Target, the quinol monooxygenase YgiN from Paracidovorax valerianellae: MPLPMTMTAAHVLISFTARPEAATTFQALMAQVRHDLPAVPGCRSVRVFTQHDDPCKVTLLETWASVAAHQAHIAQVVSSGAWDALAAHLSEAPESRYLNEMAD

Starting binder, a 122-residue nanobody numbered sequentially along its chain: QVQLVESGGGLVQAGASLRLSCAASGSPEILRGGIMGWYRQAPGKQRELVAAIVLLDGIANYADSVKGRFTISRDRAKNMVYLQMNSLKPEDTAVYYCNFNRLMLVNSPGSWGQGTQVTVSS

Computed backbone of the complex, before any changes:
């Protein structure tokens, strides 16, 4: 039985580009995100990747219980000031996309 | 397992300055990875962010209403965070709370101080 769209798992790909002078610090912050994010309500998993040959680029693949759970988390990160603190390390706006997993 | 103690509140006239202090205690590993900040709550209003600082590198951000007047800073050796509040206005009257969070684990129970009252008279 299909679930309502708000109850369907959300897969999110998020790509960050750090300023060169902040790259080492940003990778340390992303390691902390990898450790902490699974404890957030609705987060099912997170994987964090650094880009081959570019230490400024970090990509996250997250799975959430729903789009609503992910959006609630983002709202808390923004309202807390944590988003702005993180974004101060970036040279450009992050790119993010919701993804659908292809069925077997 | 972070404990927070605020100090520095008081009653002042408009245009005056105050400096709030927050002492954090907990394991160094937990404290290194966190964001500390100041929130305020006026009677009948929601608690709002005032300023936050990343403990690792000291990068700070501010609510629009306090930019240019308030400065957040930290002393990593003492695990202290300060809020320098200049050019105070009656609208700044509130209970000010120190907060600690790990970047993605914001607003956790037990990561708040007890609050310190700031009152600005016209």
């Amino acid at each position: 039985m299909p679930l309502p769209m708000t109850m369907t798992a959300a897969h999110v790909l998020i790509s960050f580009t750090a300023r060169p002078e902040a790259a080492t610090t940003f990778q340390a912050l992303m390691a902390q995100v990898r450790h902490d994010l699974p404890a957030v309500p609705g987060c099912r998993s997170v994987r964090v990747f650094t880009q081959h040959d570019d230490p400024c680029k970090v990509t996250l693949l997250e799975t959430w219980a729903s789009v609503a759970a992910h959006q609630a988390h983002i709202a808390q990160v923004v309202s807390s000031g944590a988003w702005d603190a993180l974004a101060a390390h970036l040279s450009e706006a992050p790119e993010s996309r919701y993804l659908n997993e292809m069925a077997d | 397992q972070v404990q927070l103690v605020e100090s520095g509140g008081g009653l002042v006239q408009a245009g005056a300055s105050l400096r709030l202090s927050c002492a954090a205690s907990g394991s160094p590993e937990i404290l290194r990875g966190g964001i500390m900040g100041w929130y305020r709550q006026a009677p009948g209003k929601q608690r709002e962010l005032v300023a936050a600082i990343v403990l690792l590198d000291g990068i700070a951000n501010y609510a629009d209403s306090v930019k240019g007047r308030f400065t957040i800073s930290r002393d990593r050796a003492k695990n202290m965070v300060y809020l320098q509040m200049n050019s105070l206005k009656p609208e700044d009257t509130a209970v000010y709370y120190c907060n600690f969070n790990r970047l993605m684990l914001v607003n956790s129970p037990g990561s708040w101080g007890q609050g310190t009252q700031v009152t600005v008279s016209s």

The site was largely helical. The binder's CDR3 covered a mostly hydrophobic patch of target residues V33, L37, H73 and V77, bordered by Q32 and D36. CDR2 lay against target T25, D84, A85, A88 and H89, CDR1 met A82 and A85, and framework residue Y39 hydrogen-bonded to the backbone of target S80. All structures and binding effects described here, however plausible, were computed and not measured.

The design bearing L105→N in CDR3 was predicted to engage the target less tightly than the starting binder. Leucine had rested against target D36, whereas asparagine only grazed V40, suggesting that the polar amide did not replace the lost packing. The starting binder remained the incumbent, the best design so far and the parent of the next.

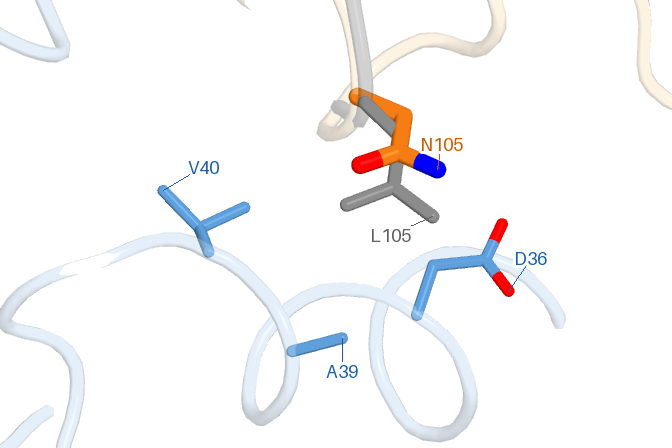
L105→N beside target D36, A39 and V40, with the old side chain in gray, the new one in orange and target residues in blue. In every panel, a dashed line is a polar contact in that particular model; the text goes by what most predictions agree on, which may be fewer bonds.

On the next prediction, L56→M in CDR2 made binding stronger. Leucine had contacted target T25, and methionine kept that contact while adding A28 and L29. Its longer, flexible chain probably reached further along the helix. This design became the incumbent.

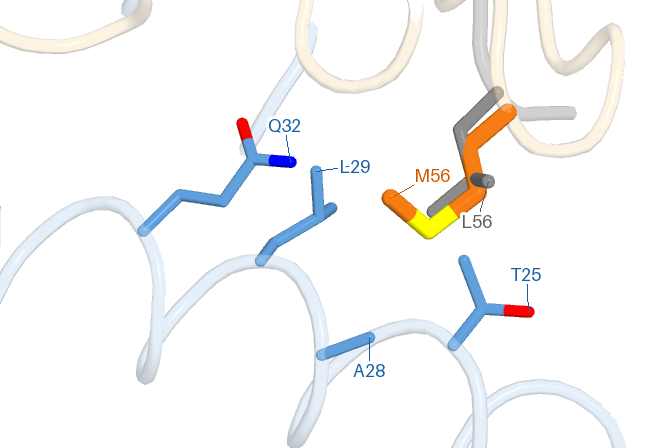
L56→M with target T25, A28, L29 and Q32.

Applied together, M104→H and N107→S in CDR3 were predicted to be detrimental to binding. Histidine retained methionine's contacts with target V33 and L37 but lost H73, and serine gave up a glancing contact with Q76. The rigid imidazole may have fitted the patch less well, although the two effects were not separated. Neither substitution was kept.

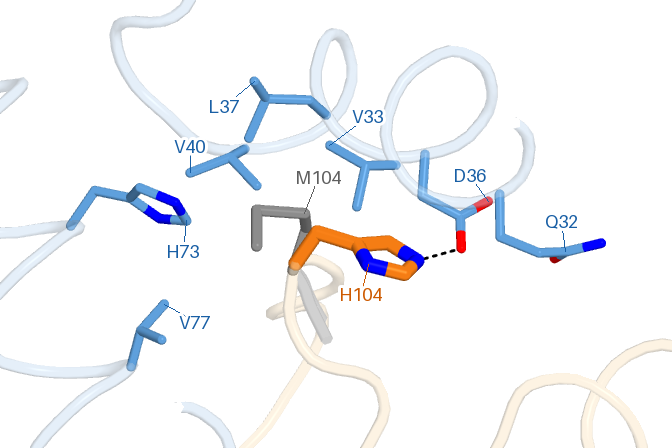
M104→H with target V33, L37, H73 and V77.

In the presence of M104→F and P106 in place of valine (V106→P), modelled binding appeared enhanced. Phenylalanine held target V33, L37 and H73 and also reached V77 and L86, while proline kept valine's contact with Q76 but lost S80. Fuller coverage of the patch, a stiffer CDR3 or both could explain the gain. The pair was carried forward.

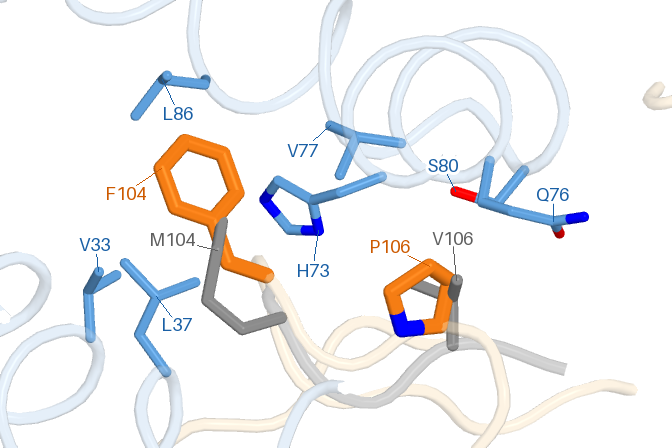
M104→F and V106→P with target V33, L37, H73, Q76, V77 and L86.

For N101→I with F104→Q, both in CDR3, predicted binding was about steady. Position 101 exchanged a faint contact with target S80 for one with A82. Glutamine lost V77 and L86 but kept V33 and L37, added D36 and hydrogen-bonded to H73, which may have compensated. Contacts also shifted elsewhere, with binder I35 moving from target A82 to L29 and binder Y39 losing its bond to S80. The incumbent was retained.

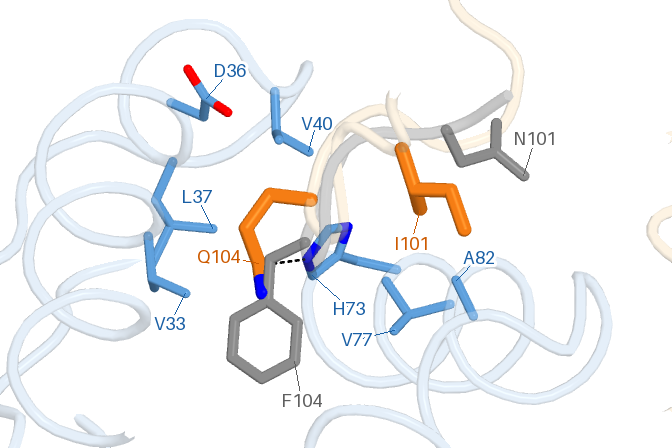
F104→Q and N101→I with target V33, D36, L37, H73 and A82.

The design bearing F104→D and L105→N was predicted to engage the target far less tightly than the incumbent. It could not be placed reliably, so nothing could be said of what replaced the ring's packing or leucine's contact with target D36. Burying a carboxylate near that acidic residue would probably be costly, but L105→N had already been unfavorable alone. Both were discarded.

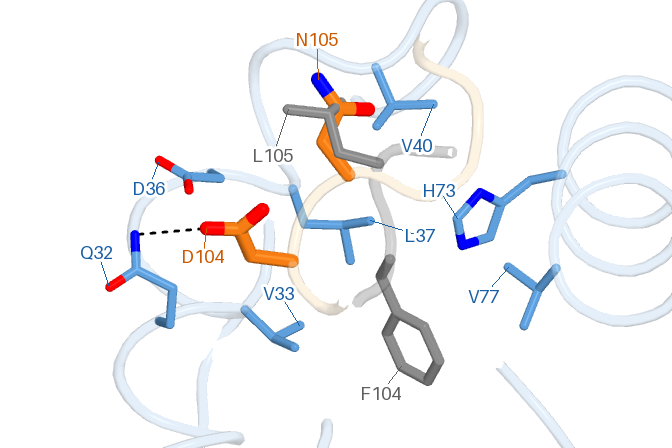
F104→D and L105→N with target V33, D36, L37, V40 and H73.

As computed, P106→K made binding much weaker and was not kept. Lysine lay against target Q76 just as proline had, so the contacts did not explain the drop. Proline's restraint of the CDR3 backbone may have mattered.

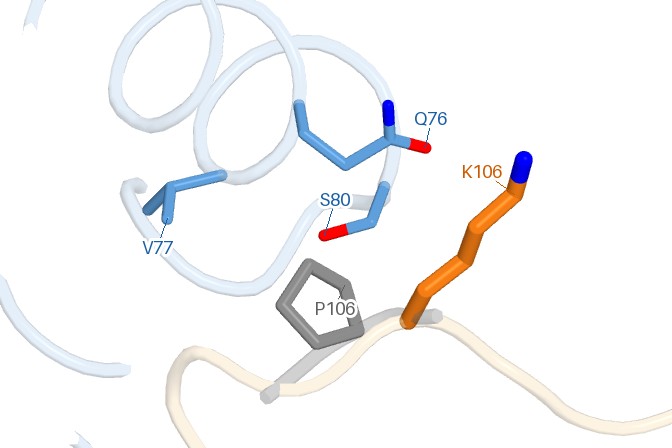
P106→K with target Q76, V77 and S80.

Applied to the incumbent, R102→K in CDR3 was predicted to be detrimental to binding. Lysine preserved the salt bridge to target D36 but packed against that residue instead of Q32, and the backbone of binder G33 lost its hydrogen bond to Q32. Charge alone therefore seemed insufficient, perhaps because arginine's broad guanidinium served both target residues at once. Arginine stayed.

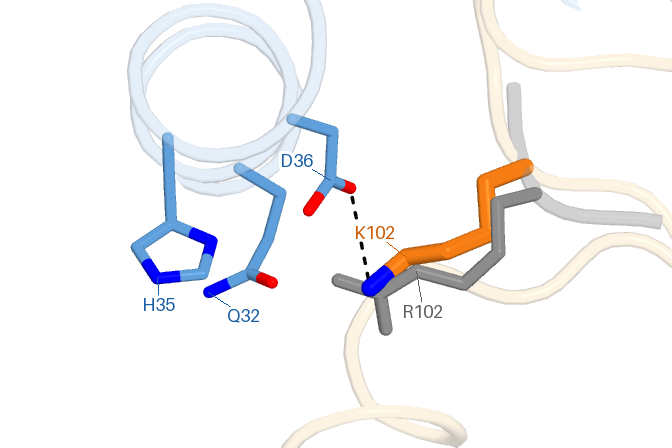
R102→K with target Q32, H35 and D36.

In the presence of I35→P in CDR1 and D57→S in CDR2, modelled binding appeared greatly diminished. Isoleucine had covered target A82 and A85, and aspartate had contacted T25 and hydrogen-bonded to H89. The new design yielded no dependable complex and was dropped. Proline may have distorted the backbone, or serine may have fallen short of H89, but neither was tested alone.

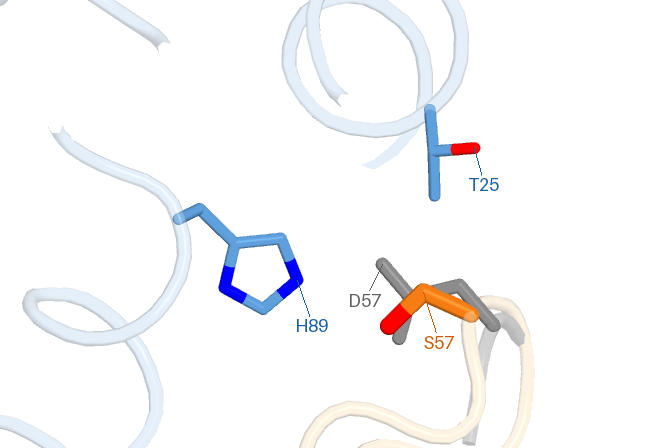
D57→S, with the variant laid onto the earlier design's pose, beside target T25 and H89.

For F104→Y, predicted binding was much lower. Tyrosine met the same target residues as phenylalanine (V33, L37, H73, V77 and L86), so lost contacts were not the explanation. Its hydroxyl, fixed at the tip of a rigid ring, may have been crowded or buried without a partner, whereas the flexible glutamine had found H73. Phenylalanine was retained.

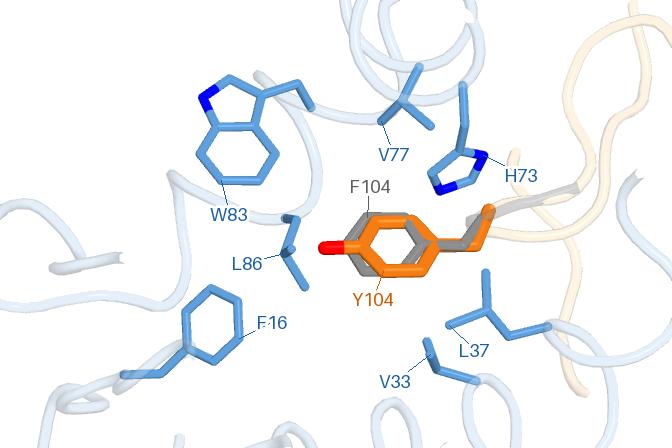
F104→Y with target F16, V33, L37, H73, V77, W83 and L86.

The design bearing R102→T was predicted to engage the target far less tightly than the incumbent. Its position on the target was uncertain, but a short, neutral side chain could not reproduce arginine's salt bridge to target D36 and would probably miss Q32. It was set aside.

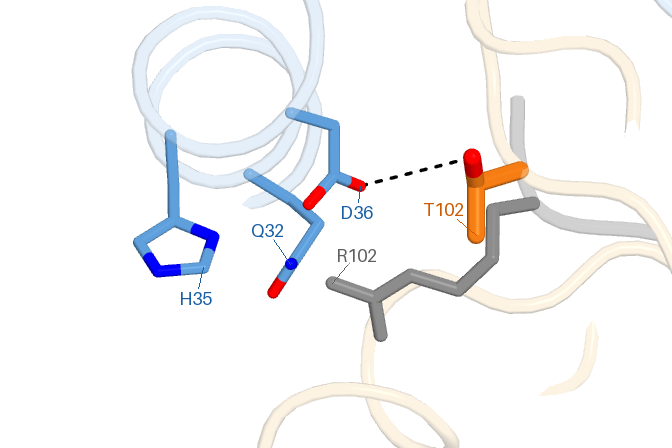
R102→T with target Q32, H35 and D36.

By prediction, G33→R in CDR1 with N61→P in CDR2 made binding much weaker. Arginine kept the backbone hydrogen bond to target Q32 and added packing there, while proline kept D84 and added A85. Elsewhere, binder P106 gained target V40, but binder V54 lost L29 and H89, and binder M56 lost T25. Disruption of CDR2 plausibly outweighed the local gains, though either substitution could have caused it. The incumbent stood.

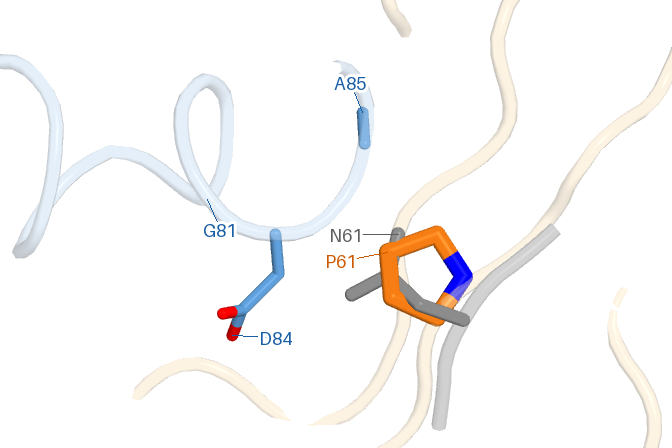
N61→P with target G81, D84 and A85.

Applied alone, N101→L was predicted to be roughly neutral for binding and was not adopted. Asparagine had brushed target S80, and leucine made similarly faint contacts with Q32, S80, G81 and A82. Binder L103 and L105 gained packing on target Q32 and A39, respectively, while binder G33 and Y39 lost their hydrogen bonds. These changes may have cancelled out.

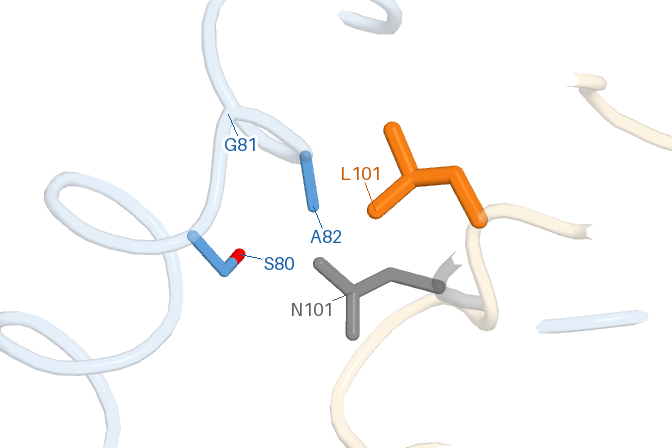
N101→L with target S80, G81 and A82.

In the presence of R102→S, computed binding appeared greatly diminished. As with threonine, no trustworthy arrangement emerged, consistent with a need for both length and positive charge opposite target Q32 and D36. Arginine was again retained.

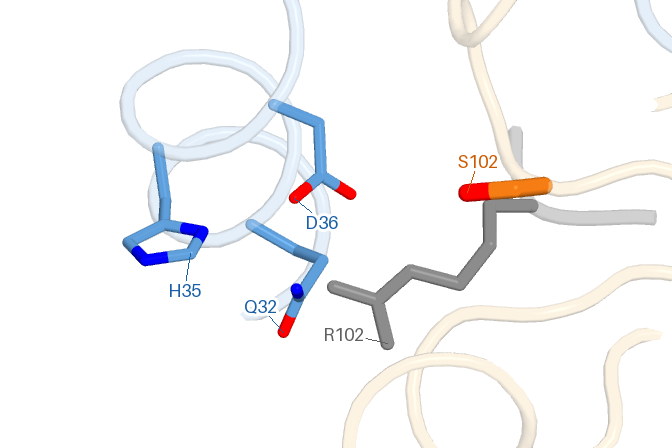
R102→S with target Q32, H35 and D36.

For I59→F in CDR2, predicted binding was much higher. Isoleucine had touched target A88 and H89. Phenylalanine left A88, kept H89 and reached E21, A22 and T25, suggesting that its larger ring bridged the two helices. The surrounding interface also adjusted: binder I35 moved from target A82 to L29, binder Y39 traded its bond to S80 for packing on G81 and D84, and binder V54 lost H89. This design became the incumbent.

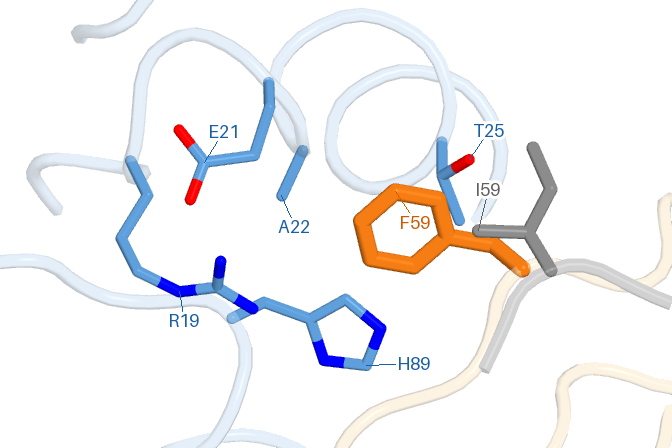
I59→F, with the old binder laid onto the new pose, beside target R19, E21, A22, T25 and H89.

The design bearing L103→V in CDR3 was predicted to engage the target about as tightly as the incumbent. The shorter valine lost target L29 but kept V33 and L86, which apparently sufficed. Leucine stayed.

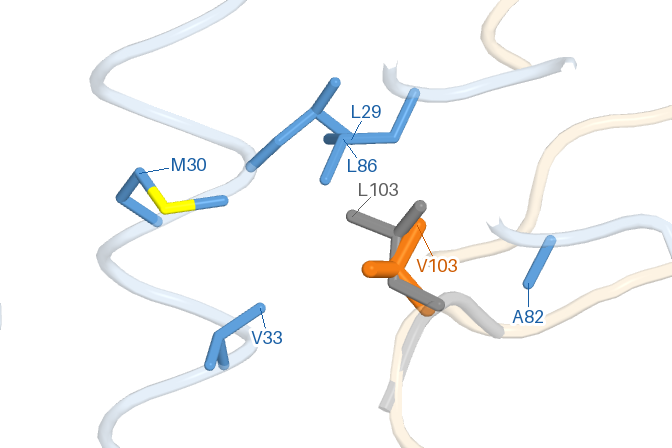
L103→V with target L29, V33 and L86.

As modelled, S111→A in CDR3 made little difference to binding and was not kept. Serine had only skimmed target S80 and alanine made no persistent contact, so the hydroxyl probably contributed little.

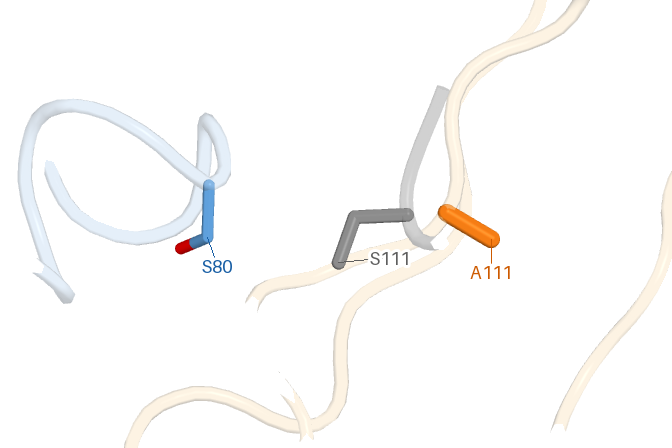
S111→A with target S80.

The best design overall carried L56→M, I59→F, M104→F and V106→P, and was predicted to bind far better than the starting binder, with a confidently modelled interface. Its sequence was: QVQLVESGGGLVQAGASLRLSCAASGSPEILRGGIMGWYRQAPGKQRELVAAIVLMDGFANYADSVKGRFTISRDRAKNMVYLQMNSLKPEDTAVYYCNFNRLFLPNSPGSWGQGTQVTVSS

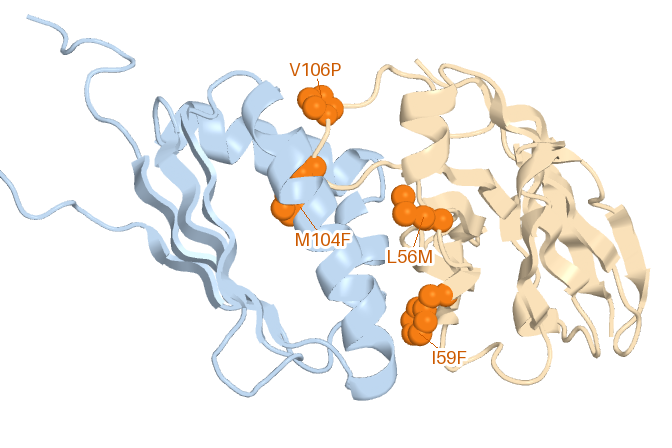
The whole final complex, with the target in pale blue, the binder in pale orange and the side chains that differ from the start as orange spheres.

Taken together, the predictions favored a binder with phenylalanine at both 59 and 104, the first spanning target E21, A22, T25 and H89 and the second covering V33, L37, H73, V77 and L86. The gain from F59 was isolated, whereas F104 arrived with P106, and glutamine at 104 did about as well alongside N101→I. Around position 104, they favored arginine at 102 against target Q32 and D36, an aliphatic residue at 103, leucine over asparagine at 105 and proline over lysine at 106. Methionine at 56 helped when introduced, although it was no longer among the main contacts of the final complex. Positions 101 and 111 tolerated the substitutions tried.

The predictions disfavored replacing binder R102, especially with a short neutral residue, and placing tyrosine at 104. Histidine or aspartate at 104, proline at 35 or 61, serine at 57 and arginine at 33 also warranted caution, although each was seen only as part of an unfavorable pair.